User: The target is a bacterial helix-turn-helix type 11 domain-containing protein.

Target sequence: MLWEEEVARLRQGEYEQRVWQVFSILQRHRSGLREQEIAEMLGWHRRSVNNYLHELEDQNRAYREGWLWFAE

Starting minibinder: SMSPEQRARLKERALEALASLGGSPADRQHREVVKDPNVPDKDLIGIAKNLIEKAEEKMKTDPARAGIYEGNIEALRRLLEEVRRSSQ

Structure prediction before any mutation:
Amino acid sequence: MLWEEEVARLRQGEYEQRVWQVFSILQRHRSGLREQEIAEMLGWHRRSVNNYLHELEDQNRAYREGWLWFAE
Amino acid sequence: SMSPEQRARLKERALEALASLGGSPADRQHREVVKDPNVPDKDLIGIAKNLIEKAEEKMKTDPARAGIYEGNIEALRRLLEEVRRSSQ
């Protein structure tokens, strides 16, 4: 249990940096972006990008409409 | 790689298409971006593509106005094809 919490903590800085990179891409593409487009631009798996987008949504820094994601 | 004339026409048609929509947060953001005189071509093209998709969905959910949506789709598709050909 402490091991898993420690692994999560060690990865938290990387997680936060990746979330920020997704936010930055949304800010630079004002038309909105599909999840797959973001994944292709960053070279990341779509599932990871989906997780980062929902983190941004939970933070009120992104929203989704239809298939498109936007920065708040 | 849009000409200034293509850019002006695309903005005009995008604003017409946006006027037919309900003004969701995304619609309002798209309208603000289209009105920006310095909008990058990539954002304008992206918005136009998304407006086509929205109009296609609207034809299914609001068929009473299908003529409006069909006109928007045709105008935007024609302009995007012109832009695509000019970039080859």

All structures and binding outcomes here are computed predictions, not measurements.

Does S24V+Q29A+I47Y+E53D tend to improve or spoil binding?

Expert: It is predicted to spoil it badly. Originally, binder Ser24 hydrogen-bonds to target Glu65, and binder Gln29 to target Tyr63 and the Arg30 backbone. Binder Ile47 rests on target Ser31, and binder Glu53 pairs with target Arg34. The variant has no reliable placement, and no single mutation can be blamed.

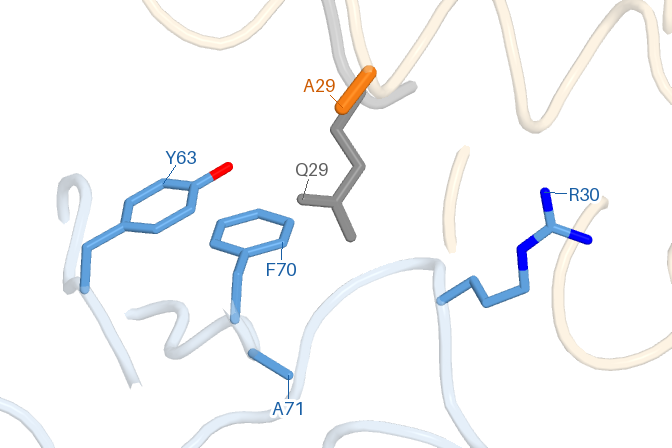
Q29A overlaid on the earlier pose near target Arg30, Tyr63 and Phe70, with the old side chain gray, the new one orange and target residues blue. Only one of the repeated predictions is pictured each time, with dashes for its possible hydrogen bonds; the text goes by what most predictions agree on, which may be fewer bonds.

User: How does K42Y alter recognition of the target?

Expert: Predicted recognition improves greatly, making this the running best. Like the lysine, Tyr42 in the binder's third helix hydrogen-bonds to the target's Arg28 backbone and lies against His29. Binder Asp43 gains contact with target His29 and a hydrogen bond to the Ser31 backbone. The stiffer aromatic side chain may seat this region better.

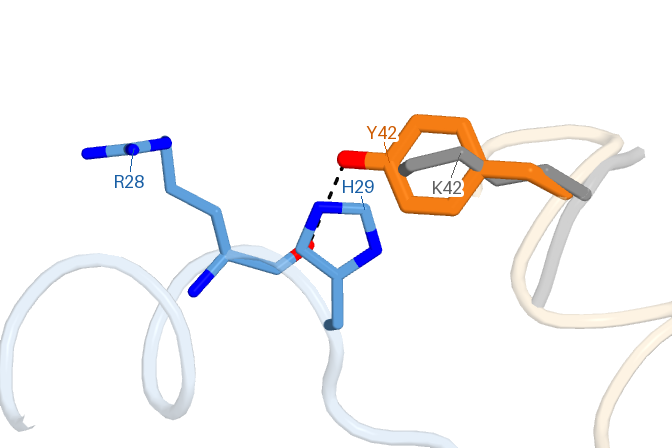
K42Y beside target Arg28 and His29.

User: Would you keep K54F or drop it?

Expert: Drop it; modelled binding suffers severely. Binder Lys54, in the third helix, forms a salt bridge with target Glu65. Phenylalanine instead meets target Trp67 and Leu68, and binder Glu53 and Glu57 also reach that tryptophan. The added contacts apparently cannot replace the charge pair.

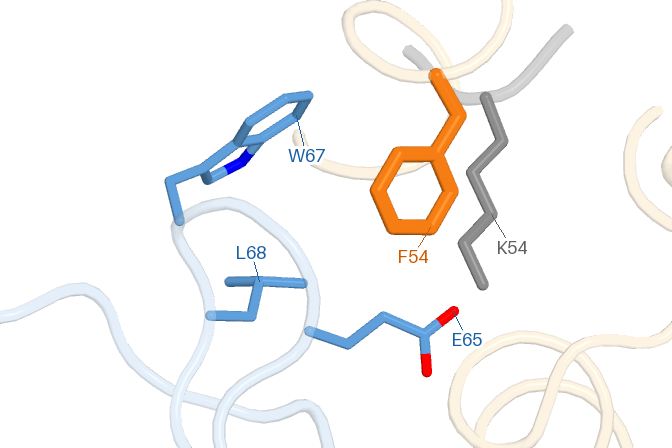
K54F with target Glu65, Trp67 and Leu68.

User: Does V33W damage the interface?

Expert: Yes, binding is expected to suffer greatly. Val33, in the binder's second helix, sits against target Arg30. With tryptophan no convincing complex emerges, perhaps because the large ring does not fit.

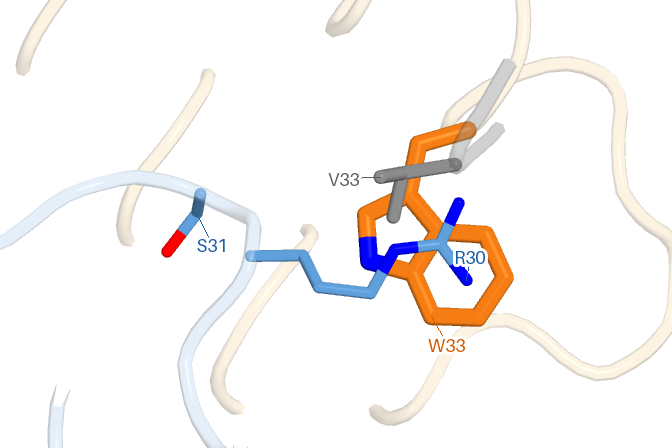
V33W near target Arg30 and Ser31.

User: Up, down, or flat: binding after S24N+E32R+D36G+K54G?

Expert: Far down, in the prediction, with no dependable pose. The glycines remove salt bridges from binder Asp36 to target Arg30 and from binder Lys54 to target Glu65. The binder also replaces its hydrogen-bonding Ser24 and reverses the charge of Glu32, which grazes target Arg30. Lost charge pairing is plausible, but this step isolates nothing.

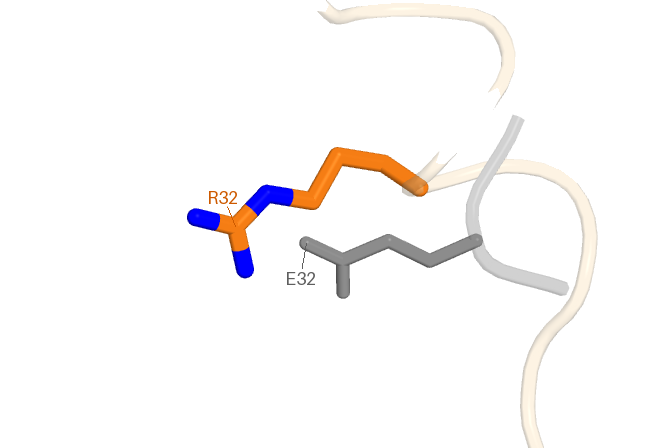
E32R overlaid on the earlier pose.

User: Does Y42S weaken binding?

Expert: Yes, predicted binding drops sharply. Serine seems too short to reach target Arg28 and His29, since both contacts vanish. Binder Asp43 also loses its hydrogen bond to the target's Ser31 backbone.

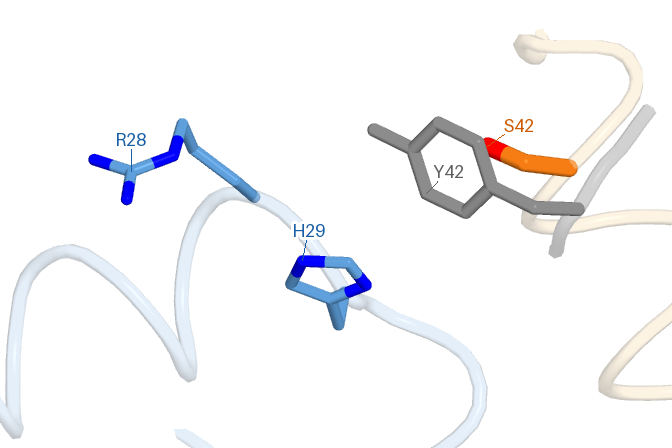
Y42S with target Arg28 and His29.

User: Does Q29E tend to help or spoil binding?

Expert: It is expected to spoil it severely, leaving the placement uncertain. Gln29, in the binder's second helix, touches the target's Phe70 and hydrogen-bonds to its Tyr63 and Arg30 backbone. Glutamate has a similar shape but adds negative charge and cannot donate a hydrogen bond, either of which could explain the loss.

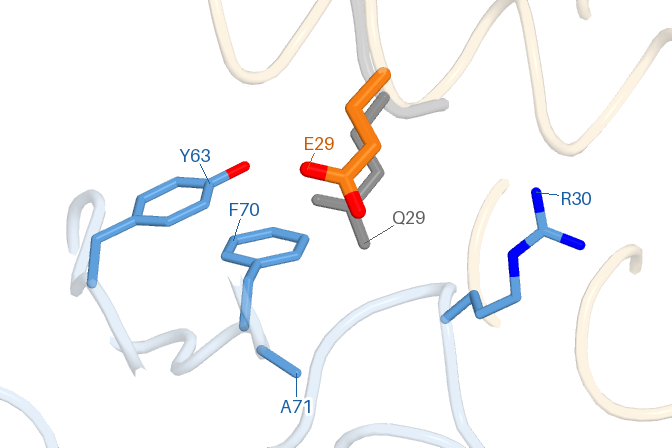
Q29E overlaid on the earlier pose near target Arg30, Tyr63 and Phe70.

User: How does Y42R change recognition?

Expert: Computed recognition worsens. Arginine preserves the contacts with target Arg28 and His29, but binder Asp43 lets go of target His29 and Ser31. This resembles the original lysine, suggesting that a long, flexible side chain does not match the ring.

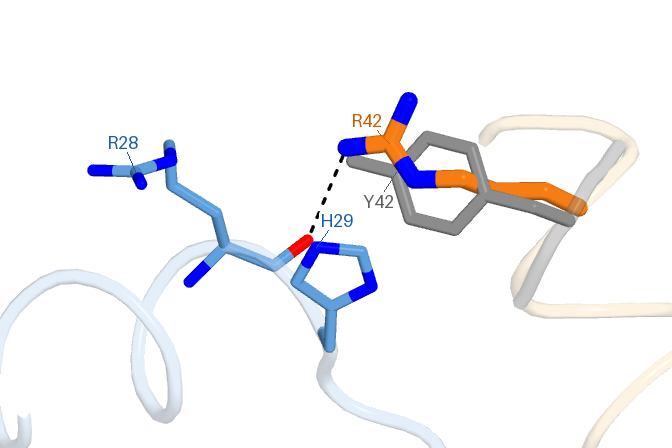
Y42R beside target Arg28 and His29.

User: Keep or drop A26M?

Expert: Drop it; predicted binding is much poorer. Ala26, in the binder's second helix, nestles against target Glu65 and Phe70, its backbone hydrogen-bonding to that glutamate. Methionine yields no trustworthy pose, probably because the space is too tight.

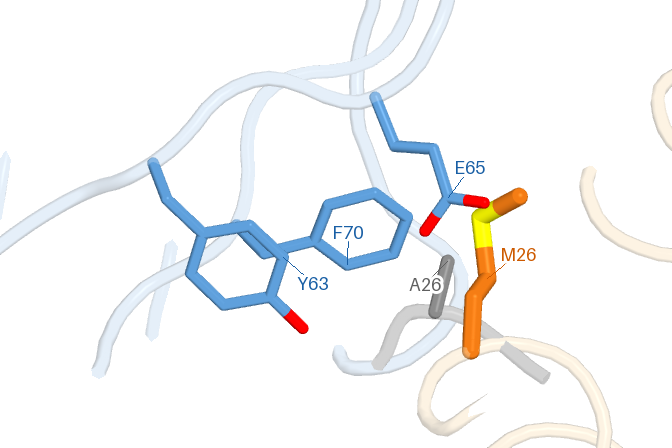
A26M among target Tyr63, Glu65 and Phe70.

User: Does R13A+P25R+H30Y+K35L damage the interface?

Expert: No, it is predicted to benefit binding, and all four mutations join the running best. In the second helix, binder Arg25 keeps proline's packing against target Tyr63, loses the backbone hydrogen bond to it, and adds a salt bridge to target Glu72. Binder Tyr30, like histidine, lies against target Ser31 and Phe70 and bonds to the serine's backbone. Binder positions 13 and 35 make no lasting contact either way.

Meanwhile, binder Asp43 loses target His29 and Ser31, and binder Asn50 leaves target Leu68. The new salt bridge may outweigh these losses, but no mutation can be credited alone.

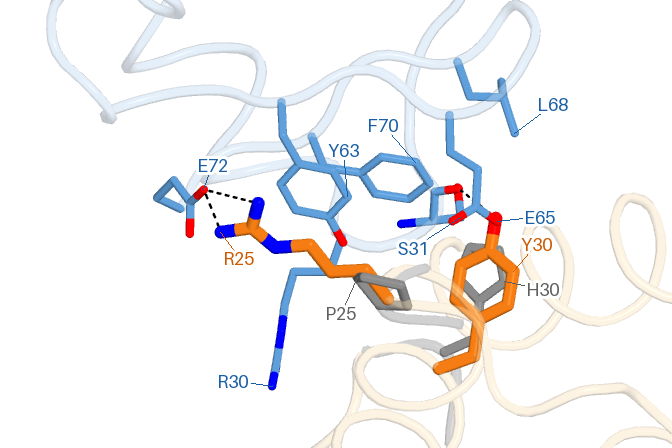
H30Y and P25R with target Ser31, Tyr63, Phe70 and Glu72.

User: Up, down, or flat after K54F on this background?

Expert: Down, as modelled. Binder Phe54 and Asn50 both contact target Leu68, but the salt bridge to target Glu65 is again lost, and packing seems a poor substitute.

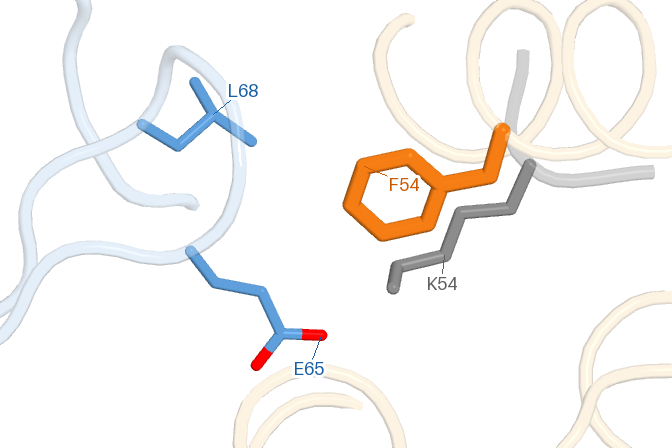
K54F near target Glu65 and Leu68.

User: Does I47T weaken binding?

Expert: Yes, the predicted loss is large. Ile47, in the binder's third helix, leans on target Ser31. The smaller, more polar threonine holds no stable contact, suggesting that nonpolar bulk matters here.

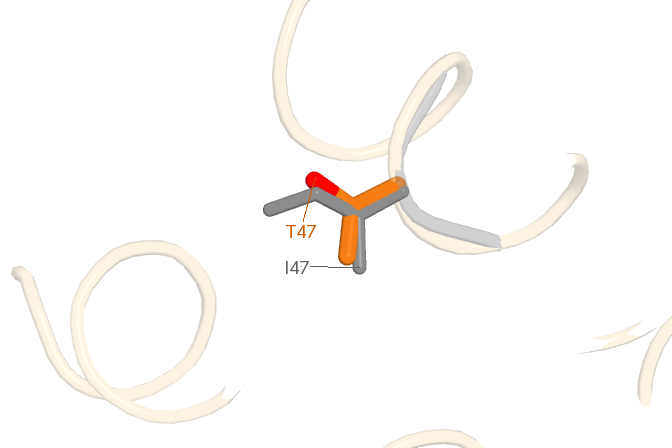
I47T, with the old binder overlaid on the new pose.

User: Does A26K+D27R+I47V+E53K improve or spoil binding?

Expert: It spoils predicted binding badly, and no pose is reliable. Replacing binder Asp27 removes a like charge near target Glu65. However, the binder also gains bulk at the snug Ala26, shortens Ile47 beside target Ser31, and reverses Glu53, the partner of target Arg34. Their separate effects are unknown.

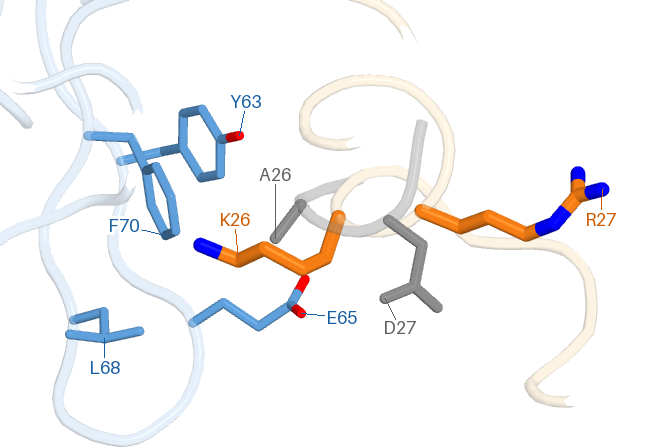
A26K and D27R overlaid on the earlier pose near target Tyr63, Glu65 and Phe70.

User: How does Q29R alter recognition?

Expert: Predicted recognition is about unchanged, so the running best retains glutamine. Arginine keeps the hydrogen bond to the target's Arg30 backbone, trades its Tyr63 for the Ala71 backbone, and lies against its Phe70. Unlike glutamate, arginine can donate hydrogen bonds, which may explain the tolerance.

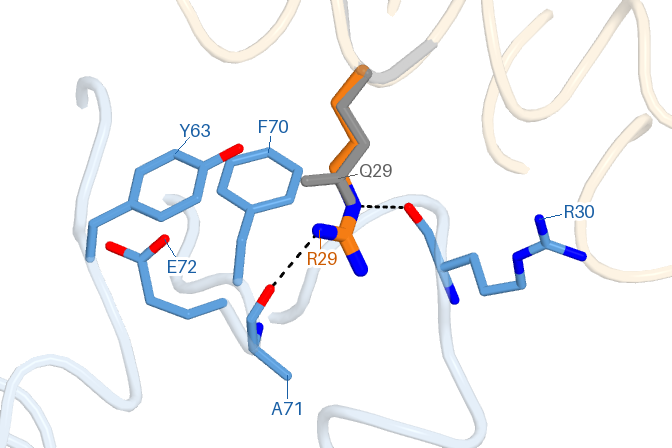
Q29R with target Arg30, Tyr63, Phe70 and Ala71.

User: Would you keep K54M?

Expert: Drop it; computed binding falls steeply. Methionine only brushes target Leu68, which binder Asn50 now also contacts. It approximates lysine's shape without the charge, pointing again to the lost salt bridge with target Glu65.

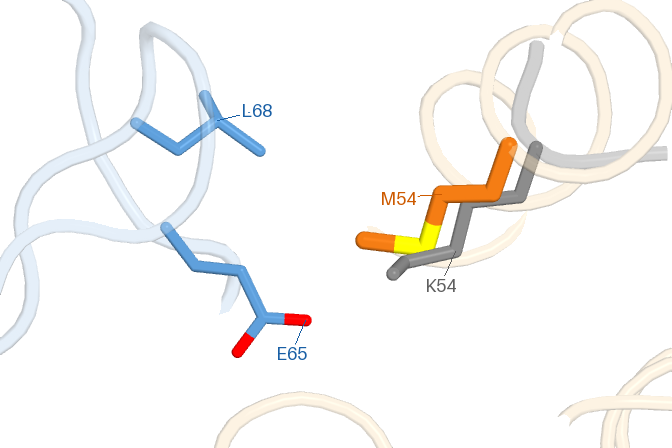
K54M near target Glu65 and Leu68.

User: Does V39A harm the interface?

Expert: No, binding is expected to improve, and this becomes the running best. Val39, in a binder loop, has no persistent target contact, and alanine merely grazes target Arg30. Binder Asp43, however, gains a salt bridge to that arginine, perhaps because the smaller side chain leaves room for the pair.

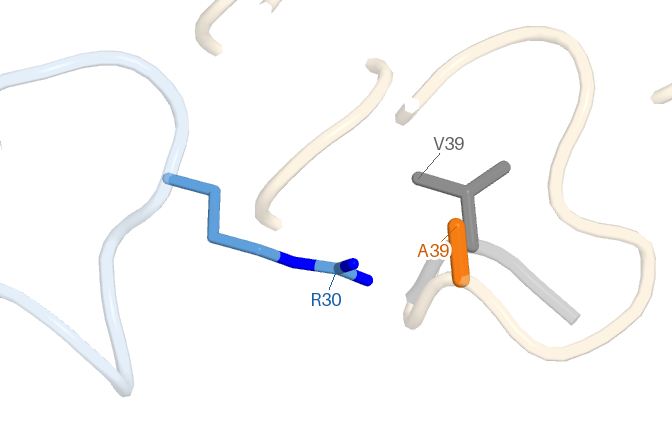
V39A beside target Arg30.

User: Up, down, or flat for K54F with Ala39 in place?

Expert: Down again, by prediction. Phenylalanine exchanges the salt bridge to target Glu65 for packing against target Leu68, so the preference for lysine holds across these backgrounds.

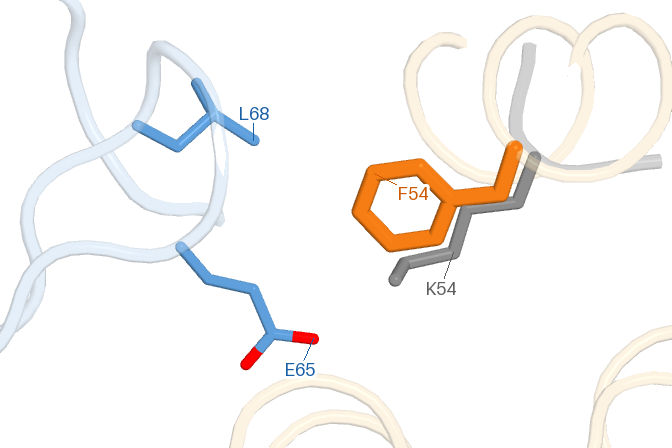
K54F with target Glu65 and Leu68.

User: Does S24E+Q29R+A39T+N50H weaken binding?

Expert: Yes, modelled binding is far weaker. Binder Glu24 replaces a hydrogen bond to target Glu65 with a like charge pressed against it. Binder Arg29 bonds to the target's Ala71 backbone instead of its Arg30 and Tyr63. Binder Thr39 still skims target Arg30, binder His50 adds packing against target Ser31 and Leu68, and binder Arg25 gains a backbone bond to target Glu65. Repulsion between the glutamates is a plausible cause, though it is not isolated.

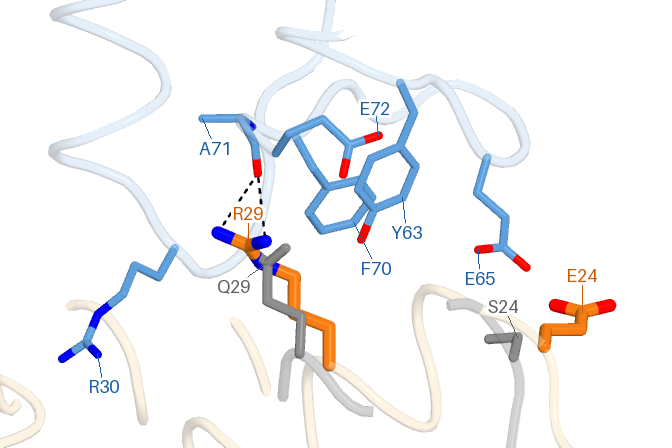
Q29R and S24E with target Arg30, Tyr63, Glu65, Phe70 and Ala71.

User: Which design is best overall?

Expert: The one carrying R13A+P25R+H30Y+K35L+V39A+K42Y. It is predicted to bind far better than the start, with a confidently modelled interface.

Final sequence: SMSPEQRARLKEAALEALASLGGSRADRQYREVVLDPNAPDYDLIGIAKNLIEKAEEKMKTDPARAGIYEGNIEALRRLLEEVRRSSQ

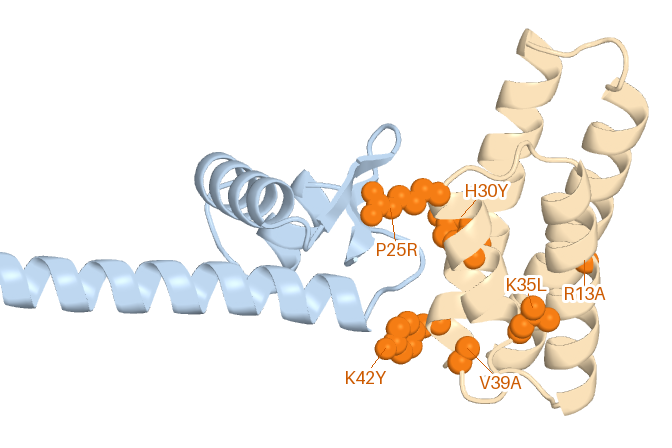
The final complex, with the target pale blue, the binder pale orange and side chains that differ from the start as orange spheres.

User: What does this target want from a binder?

Expert: The predictions favor complementary charges around closely fitted packing. Target Glu65 takes a salt bridge from binder Lys54 and hydrogen bonds from binder Ser24 and the Ala26 backbone. Target Arg30 pairs with binder Asp36 and Asp43, and target Glu72 with binder Arg25, though those three binder residues are never mutated alone.

On the binder, the predictions favor tyrosine at 42, isoleucine's bulk at 47, a hydrogen-bond donor such as glutamine or arginine at 29, and small side chains at 26, 33 and 39. A ring at 30 covers target Ser31 and Phe70. They disfavor bulk at 26 or 33, small polar residues at 42 or 47, negative charge at 29 and possibly 24, and trading the charge of Lys54 for hydrophobic contact.